# Editing a minibinder against a HEAT repeat protein

Our target was a HEAT repeat domain-containing protein from Streptosporangiaceae.

Target sequence: MFKEDSSRTVRRALAARSDAPDVLRALARDPDRKTRQILAENPACPPDVLIALVEDPHRSVRWSLPDHPSADVELRRIICRSTDEVLRRLLAERPGLDEETKATLVRDHSPDVRAGMAANTDDPATLALLAADADPKVRAGVALNALATTDQLRLLANDKYAVVRAVAVKSGNLPHDELRRLVHDRSVNVRWWLATGSTTPRSILRMLADDPHPDVESQARAMLRDDA

Starting binder: MKKKIKNEKEYWEELLKLKKKYGLSDIEVNEISFIYKRFFKRLGGNLDLEKVVIFYVKKLRKMTIEELDKYDFDSDLEGFKN

This is the structural model for those sequences.
């Protein structure tokens, strides 16, 4: 009667387009991974179906869940308990998290999860806490956040780890005295990002044009020629 | 079949696809962008973004921050050629 290819095509179309809850619940148990992946992205998918997909064997199904418009606090609670570190990090990267989810993820044992929160939180108190995190990935996350204060960025520009200092430079919000010091940074990454900045003062670029590393020298000279 | 990246918009579109495909964090995207953009110029525009992502995931992701601070990226430049 039905070919498997034809039946699979119909089920994928239903996963994409149906808003019937009973249809969507049945598709959560579909043997076809692509059907379940399409289902996880369907805006009409109700929260109980999303919850059923948290433990799906395929990462492409699970990783769609934190971004879903129907994701509620119960789904977030379940994600916080997942062994899938990337899934927890993707949740931590979401804006507008409720207080329970924020409190849980700010204490996540994975620095990648805490760094995702640092980079994306809209809560200054959470950001300040993570700026003092023991893990440099988390502190670098703070430097990525648009809410990072000038005082926070000054501290991060003096971090012992180059990955943190480089992100602070990339922010474009460091005061000139910090930029002058960072021209002599031991890290090629830090100096190279400084040479790429559209807001980097020409006086700083002229100093970098004499940099001992050819990539930094070349980049600074290119920026000076472009009259940017 | 490899796509040729022609401009900044295509770069970010491809990088965002790879971010999802490999589960990359924002920090990792930042590191990959540093590697890609720095080496792109040296290789005459002959550099595959996905190869850089794969290299990062397989090797650099496993390094400590101390190892990365000392790492000579130039030692792997030959591996990025198409």
């Amino acid at each position: 009667m039905f070919k498997e290819d034809s039946s699979r095509t119909v089920r994928r179309a239903l996963a994409a387009r149906s808003d019937a809850p009973d249809v969507l619940r049945a598709l959560a148990r579909d043997p076809d991974r692509k059907t379940r992946q399409i289902l996880a992205e369907n805006p009409a998918c109700p929260p109980d179906v999303l919850i059923a997909l948290v433990e799906d064997p395929h990462r492409s199904v699970r990783w769609s869940l934190p971004d879903h418009p129907s994701a509620d606090v119960e789904l977030r609670r379940i994600i916080c308990r997942s062994t899938d570190e990337v899934l927890r990090r993707l949740l931590a990267e979401r804006p507008g998290l409720d207080e329970e989810t924020k409190a849980t993820l700010v204490r996540d044992h994975s620095p990648d999860v805490r760094a995702g929160m640092a980079a994306n939180t809209d809560d200054p108190a959470t950001l300040a806490l993570l700026a003092a995190d023991a893990d440099p990935k988390v502190r670098a996350g703070v430097a990525l956040n648009a809410l990072a204060t000038t005082d926070q960025l000054r501290l991060l520009a003096n971090d012992k780890y180059a990955v943190v200092r480089a992100v602070a430079v990339k922010s474009g919000n460091l005061p000139h005295d910090e930029l002058r010091r960072l021209v002599h940074d031991r890290s090629v990454n830090v100096r190279w990002w400084l040479a790429t900045g559209s807001t980097t003062p020409r006086s700083i670029l002229r100093m970098l044009a004499d940099d001992p590393h050819p990539d930094v020298e070349s980049q600074a000279r290119a920026m000076l020629r472009d009259d940017a | 079949m490899k796509k040729k990246i022609k401009n900044e918009k295509e770069y970010w579109e491809e990088l965002l696809k790879l971010k999802k495909k490999y589960g990359l964090s924002d920090i990792e995207v930042n590191e990959i962008s540093f590697i890609y953009k720095r080496f792109f110029k040296r290789l005459g525009g002959n550099l595959d973004l996905e190869k850089v992502v794969i290299f990062y995931v397989k090797k650099l992701r496993k390094m400590t921050i101390e190892e990365l601070d000392k790492y000579d990226f130039d030692s792997d430049l030959e591996g990025f050629k198409n």

The structures and the effect of each sequence change were inferred from computed predictions, not measured.

## Round 1: S25T + R38W

S25T + R38W weakened predicted binding to the target. In a binder loop, Thr25 kept serine's contact with target Arg89 and added Asp112. On helix 2, Arg38 had formed a salt bridge with target Asp215 and a hydrogen bond with His213. Tryptophan lay against the target's Val188, Trp192 and His213 but made neither bond. Losing the charge seems the likelier cost, though the edits came together. The starting design remained our reference, the best so far.

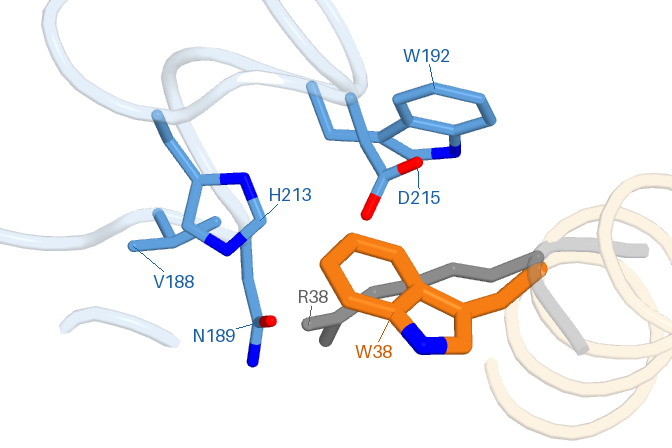
R38W near target Trp192, His213 and Asp215, with the old side chain gray, the new one orange and target residues blue. Each close-up shows one of several predicted models, with close polar atoms joined by dashes; the text follows the consensus of the predictions, so the two can differ.

## Round 2: F34Y

Predicted binding with F34Y improved. Phe34, on binder helix 2, had rested against the target's Asn189, Trp192 and Trp193. Tyrosine kept that packing and added a hydrogen bond to the Asn189 backbone, so the site probably suits an aromatic ring with a polar tip. This became the reference.

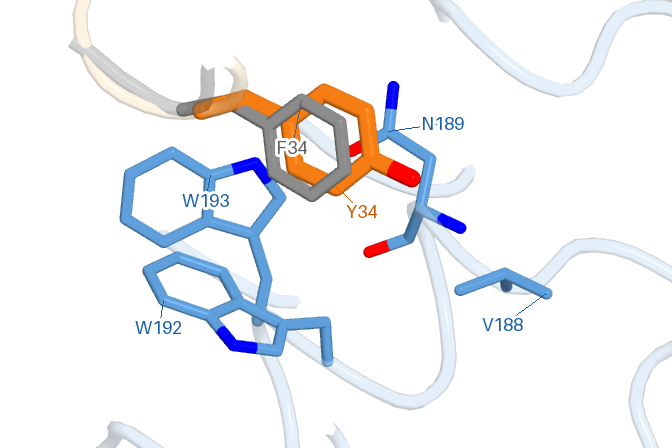
F34Y beside target Asn189, Trp192 and Trp193.

## Round 3: K20A + K41F

As for K20A + K41F, the binder ended up binding far worse in the prediction. On helix 1, alanine gave up Lys20's salt bridge to target Glu41. On helix 2, phenylalanine settled against target Trp192, Ser218 and Gln219, where Lys41 had made only glancing contact. Meanwhile, binder Tyr34 and Arg38 lost their hydrogen bonds. The ring may have disturbed its neighbors, but we could not separate the edits, and neither stayed.

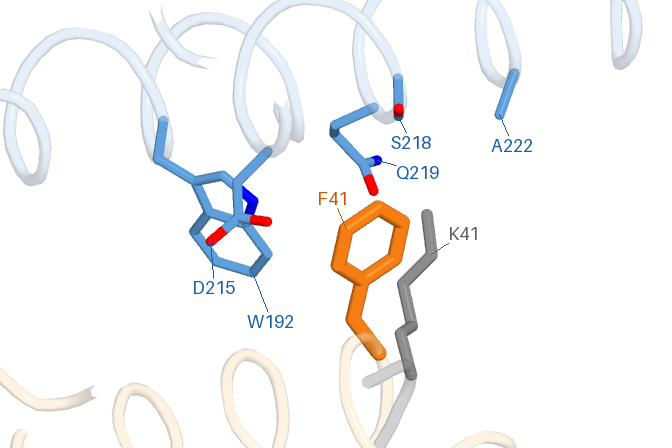
K41F near target Trp192, Ser218 and Gln219.

## Round 4: I27Y

I27Y was predicted to weaken binding. Ile27, on binder helix 2, had brushed a mostly nonpolar target patch including Ala140, Gly141, Leu144 and Val163. Tyrosine packed only against Lys137, and the binder's Tyr34 and Arg38 again lost hydrogen bonds. The ring was perhaps too large for this spot, and isoleucine stayed.

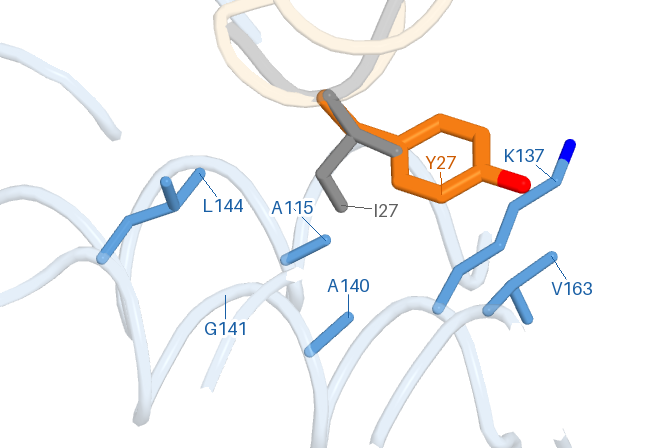
I27Y among target Lys137, Ala140, Gly141 and Leu144.

## Round 5: S25E

Modelled binding with S25E worsened. The glutamate kept this loop position's contact with target Arg89 and gained a salt bridge to Lys137, but it also sat close to the target's negative Asp112. Repulsion may have outweighed the new attraction. The reference stood.

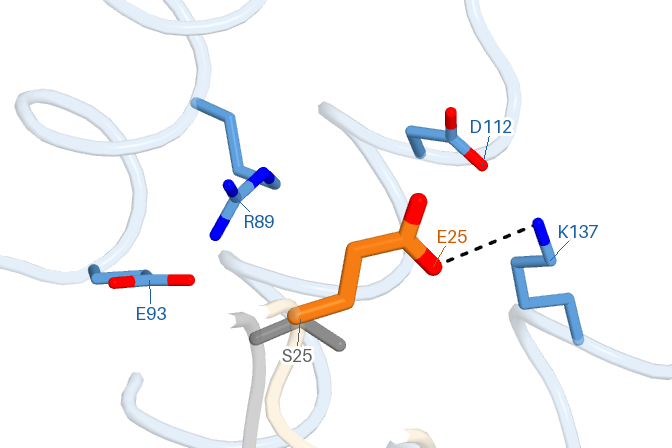
S25E near target Arg89, Asp112 and Lys137.

## Round 6: Y22E + L24F

With Y22E + L24F, the binder was expected to bind far worse. Tyr22, on helix 1, had grazed target Arg59 and Trp63, and glutamate formed a salt bridge with Arg59. In the loop, Phe24 kept leucine's backbone hydrogen bond to target Arg89. Binder Tyr34 lost its bond to the target's Asn189 backbone, but the contacts hardly explained so large a drop. Both edits were discarded.

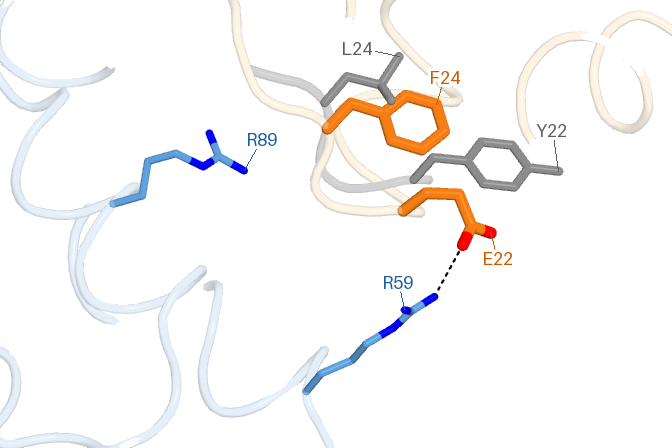
Y22E + L24F beside target Arg59 and Arg89.

## Round 7: D26S + R42K

D26S + R42K, both on helix 2, greatly weakened computed binding. Serine kept Asp26's hydrogen bond to target Asn120 and replaced a like-charge approach to Glu93 with a backbone hydrogen bond. Lysine kept Arg42's salt bridge to target Asp215 but not its packing. Between them on the helix, Tyr34 lost its hold on target Asn189 and Trp192, which may have mattered more than relieving the repulsion. We kept neither edit.

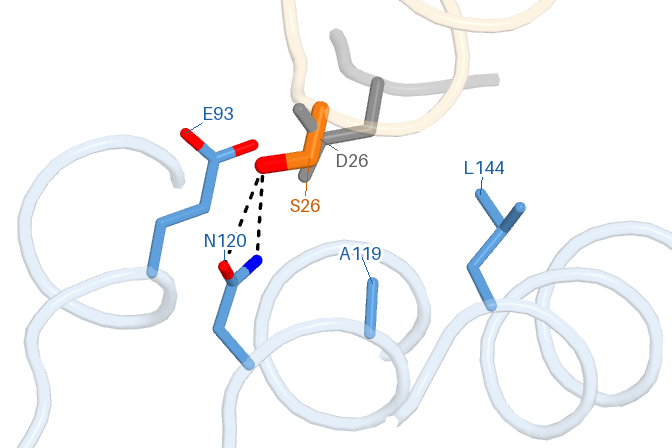
D26S near target Glu93 and Asn120.

## Round 8: L24S + I65L

Predicted binding with L24S + I65L held about steady. Ser24 preserved the loop's hydrogen bond to target Arg89, which came from the backbone and needed no particular side chain. On helix 4, leucine covered target Pro136, Tyr161 and Val163 as the similarly sized isoleucine had. The reference did not change.

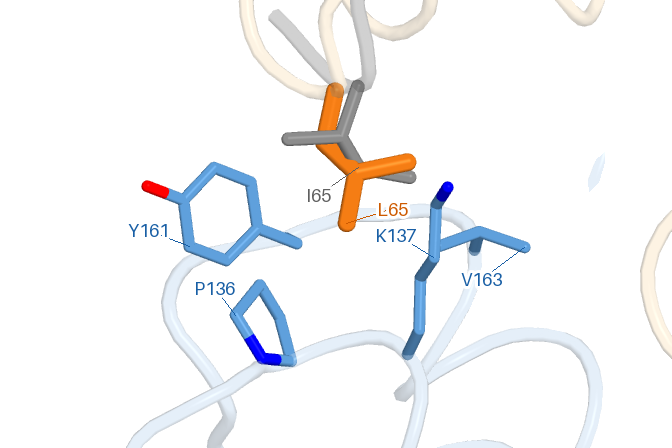
I65L against target Pro136, Tyr161 and Val163.

## Round 9: G23A + Y34N

As for G23A + Y34N, the binder ended up with poorer predicted binding. In the loop, alanine kept glycine's backbone bond to target Arg89 and added contact with Trp63. Asn34, however, retained only target Trp193, giving up tyrosine's contacts with Asn189 and Trp192. A small polar group probably could not replace the ring, although the pair left that unproven. Neither was carried forward.

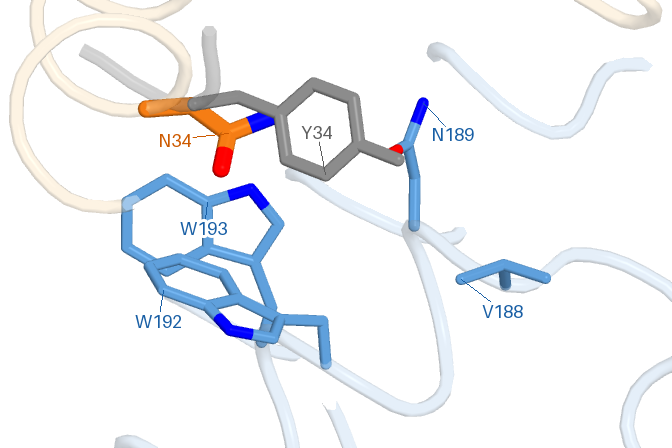
Y34N near target Asn189, Trp192 and Trp193.

## Round 10: K37F

K37F left predicted binding essentially unchanged. On binder helix 2, phenylalanine leaned on target Trp192 just as lysine had. Lysine's long hydrocarbon stem may already have provided the useful contact, and it stayed.

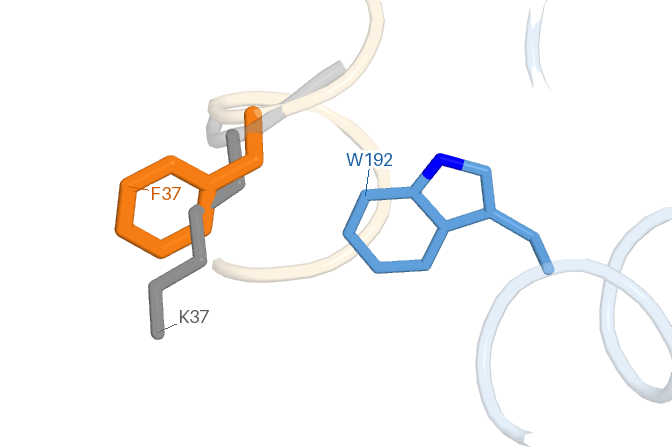
K37F beside target Trp192.

## Round 11: R42K

Computed binding with R42K alone worsened. The salt bridge to target Asp215 survived, but the packing against it disappeared, and binder Arg38 lost its bond to target His213. Tyr34 still bonded to target Asn189, though no longer to its backbone. Arginine's broad, flat head apparently offered something beyond charge, so it was retained.

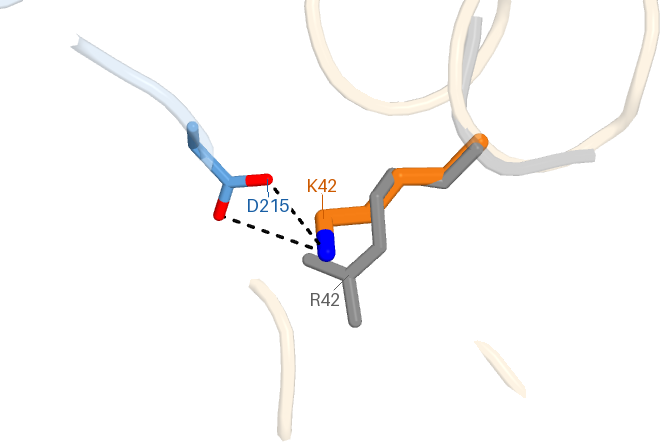
R42K beside target Asp215.

## Round 12: N30F + Y71E

With N30F + Y71E, the binder was predicted to bind better. Asn30, on helix 2, had touched and hydrogen-bonded to target Lys170. Phenylalanine gave up the bond but spread across Ala166, Val167, Lys170 and Trp193. Binder loop position 71 made no lasting target contact before or after. Covering that largely hydrophobic patch was the plausible gain, though it was not isolated. Both edits entered the reference.

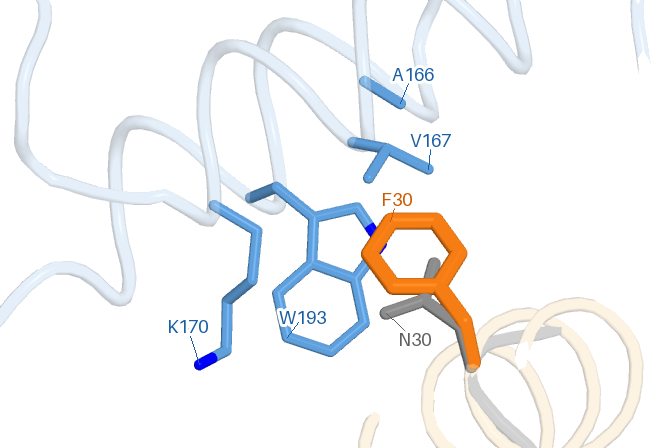
N30F against target Ala166, Val167, Lys170 and Trp193.

## Round 13: F30R + R38D

F30R + R38D sharply weakened predicted binding, and the binder could not be placed reliably, so we had no new contacts to read. The edits replaced the ring beside target Lys170 with a positive charge and turned a salt-bridge partner of target Asp215 negative. Either could have caused repulsion. Both were rejected.

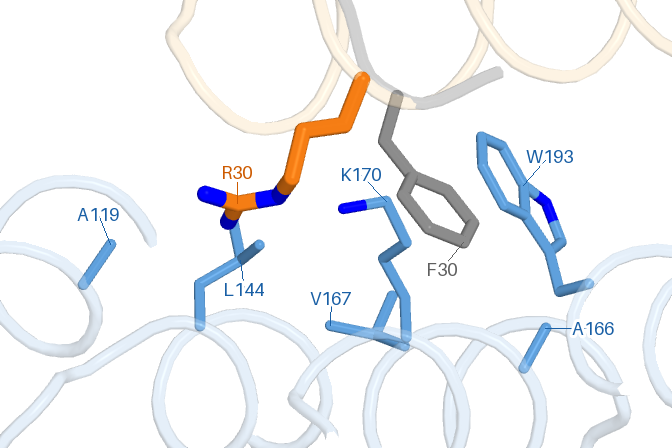
F30R, laid onto the earlier design's pose, near target Val167, Lys170 and Trp193.

## Round 14: S25W + D69F

Modelled binding with S25W + D69F worsened greatly, again without a trustworthy arrangement of the complex. Binder Ser25 had rested against target Arg89, and Asp69, on helix 4, against target Ala162. Large rings might have crowded either site, but we could not tell which. The reference stood.

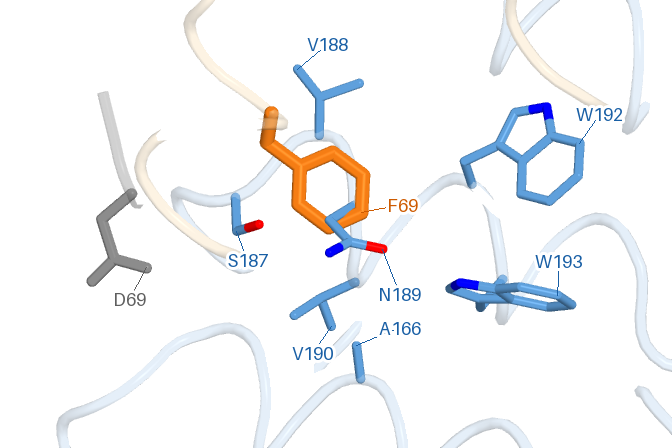
D69F, laid onto the earlier design's pose, near target Val188, Asn189 and Trp192.

## Round 15: G23V + S25T

As for G23V + S25T, the binder ended up binding better in the prediction. Valine reached target Trp63, which glycine had not, and kept the backbone bond to Arg89. Threonine stayed against Arg89. Binder Glu31 and Arg38 gained hydrogen bonds to target Asn189 and His213, respectively, while helix 1 lost polar contacts. The branched side chains may have seated the loop better. Because Thr25 and a Trp63 contact had each appeared in losing pairs, context probably mattered. This became the reference.

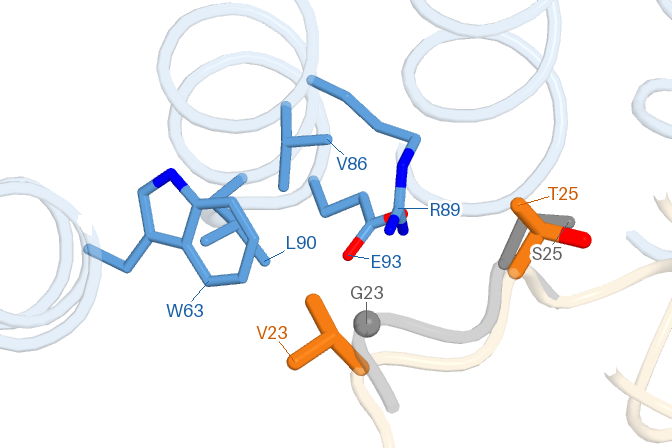
G23V + S25T near target Trp63 and Arg89.

## Round 16: M63L

M63L weakened predicted binding. Neither methionine nor leucine in this binder loop touched the target consistently. Even so, binder Leu24 lost its hydrogen bond to target Arg89, and Glu31 and Tyr34 lost theirs to Asn189. The effect was presumably indirect, and methionine stayed.

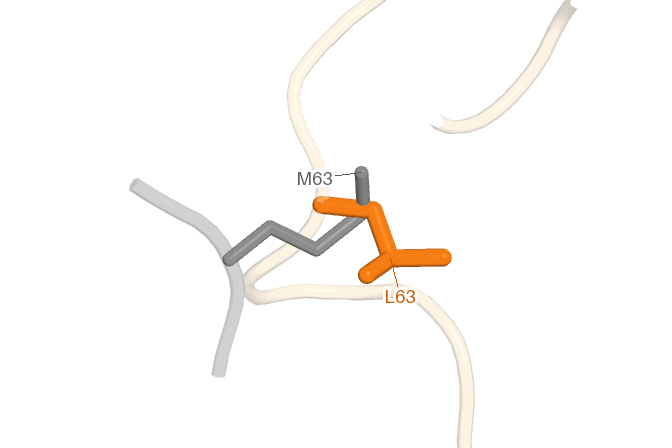
M63L, with no target residue close enough to be drawn.

## What this target wants

The best design came from round 15 and carried G23V + S25T + N30F + F34Y + Y71E. Its interface was confidently modelled, and its predicted binding was far better than at the start.

Final binder: MKKKIKNEKEYWEELLKLKKKYVLTDIEVFEISYIYKRFFKRLGGNLDLEKVVIFYVKKLRKMTIEELDKEDFDSDLEGFKN

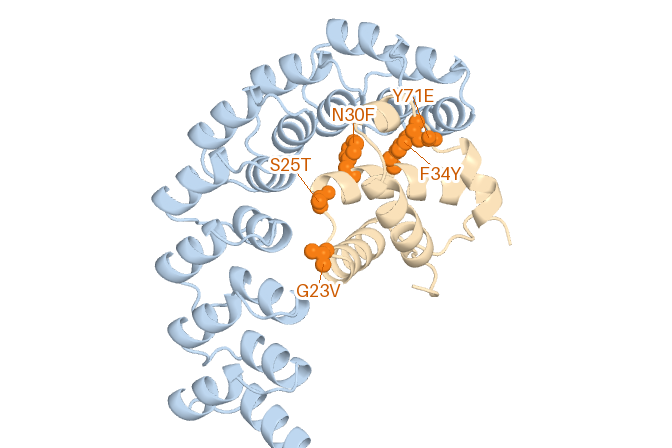
The final complex, with the target pale blue, the binder pale orange and side chains that differ from the start as orange spheres.

The predictions favored an interface built on binder helix 2, with Phe30 covering the target patch around Val167 and Trp193, and Tyr34 packing on Trp192 and Trp193 while bonding to the Asn189 backbone. That bond vanished in many poorer variants. They also favored arginines at binder positions 38 and 42 facing target Asp215, and a compact hydrophobic residue at 27.

In the binder's preceding loop, they favored valine at 23 against target Trp63 together with threonine at 25, and backbone bonds to target Arg89. On helix 4, an aliphatic side chain at 65 suited target Pro136 and Tyr161.

They argued against glutamate at binder position 25, tyrosine at 27, lysine at 42 and leucine at 63 and, from paired edits only, against removing the rings at 30 and 34 or the positive charge at 38. A new salt bridge or a bigger ring did not by itself ensure better predicted binding.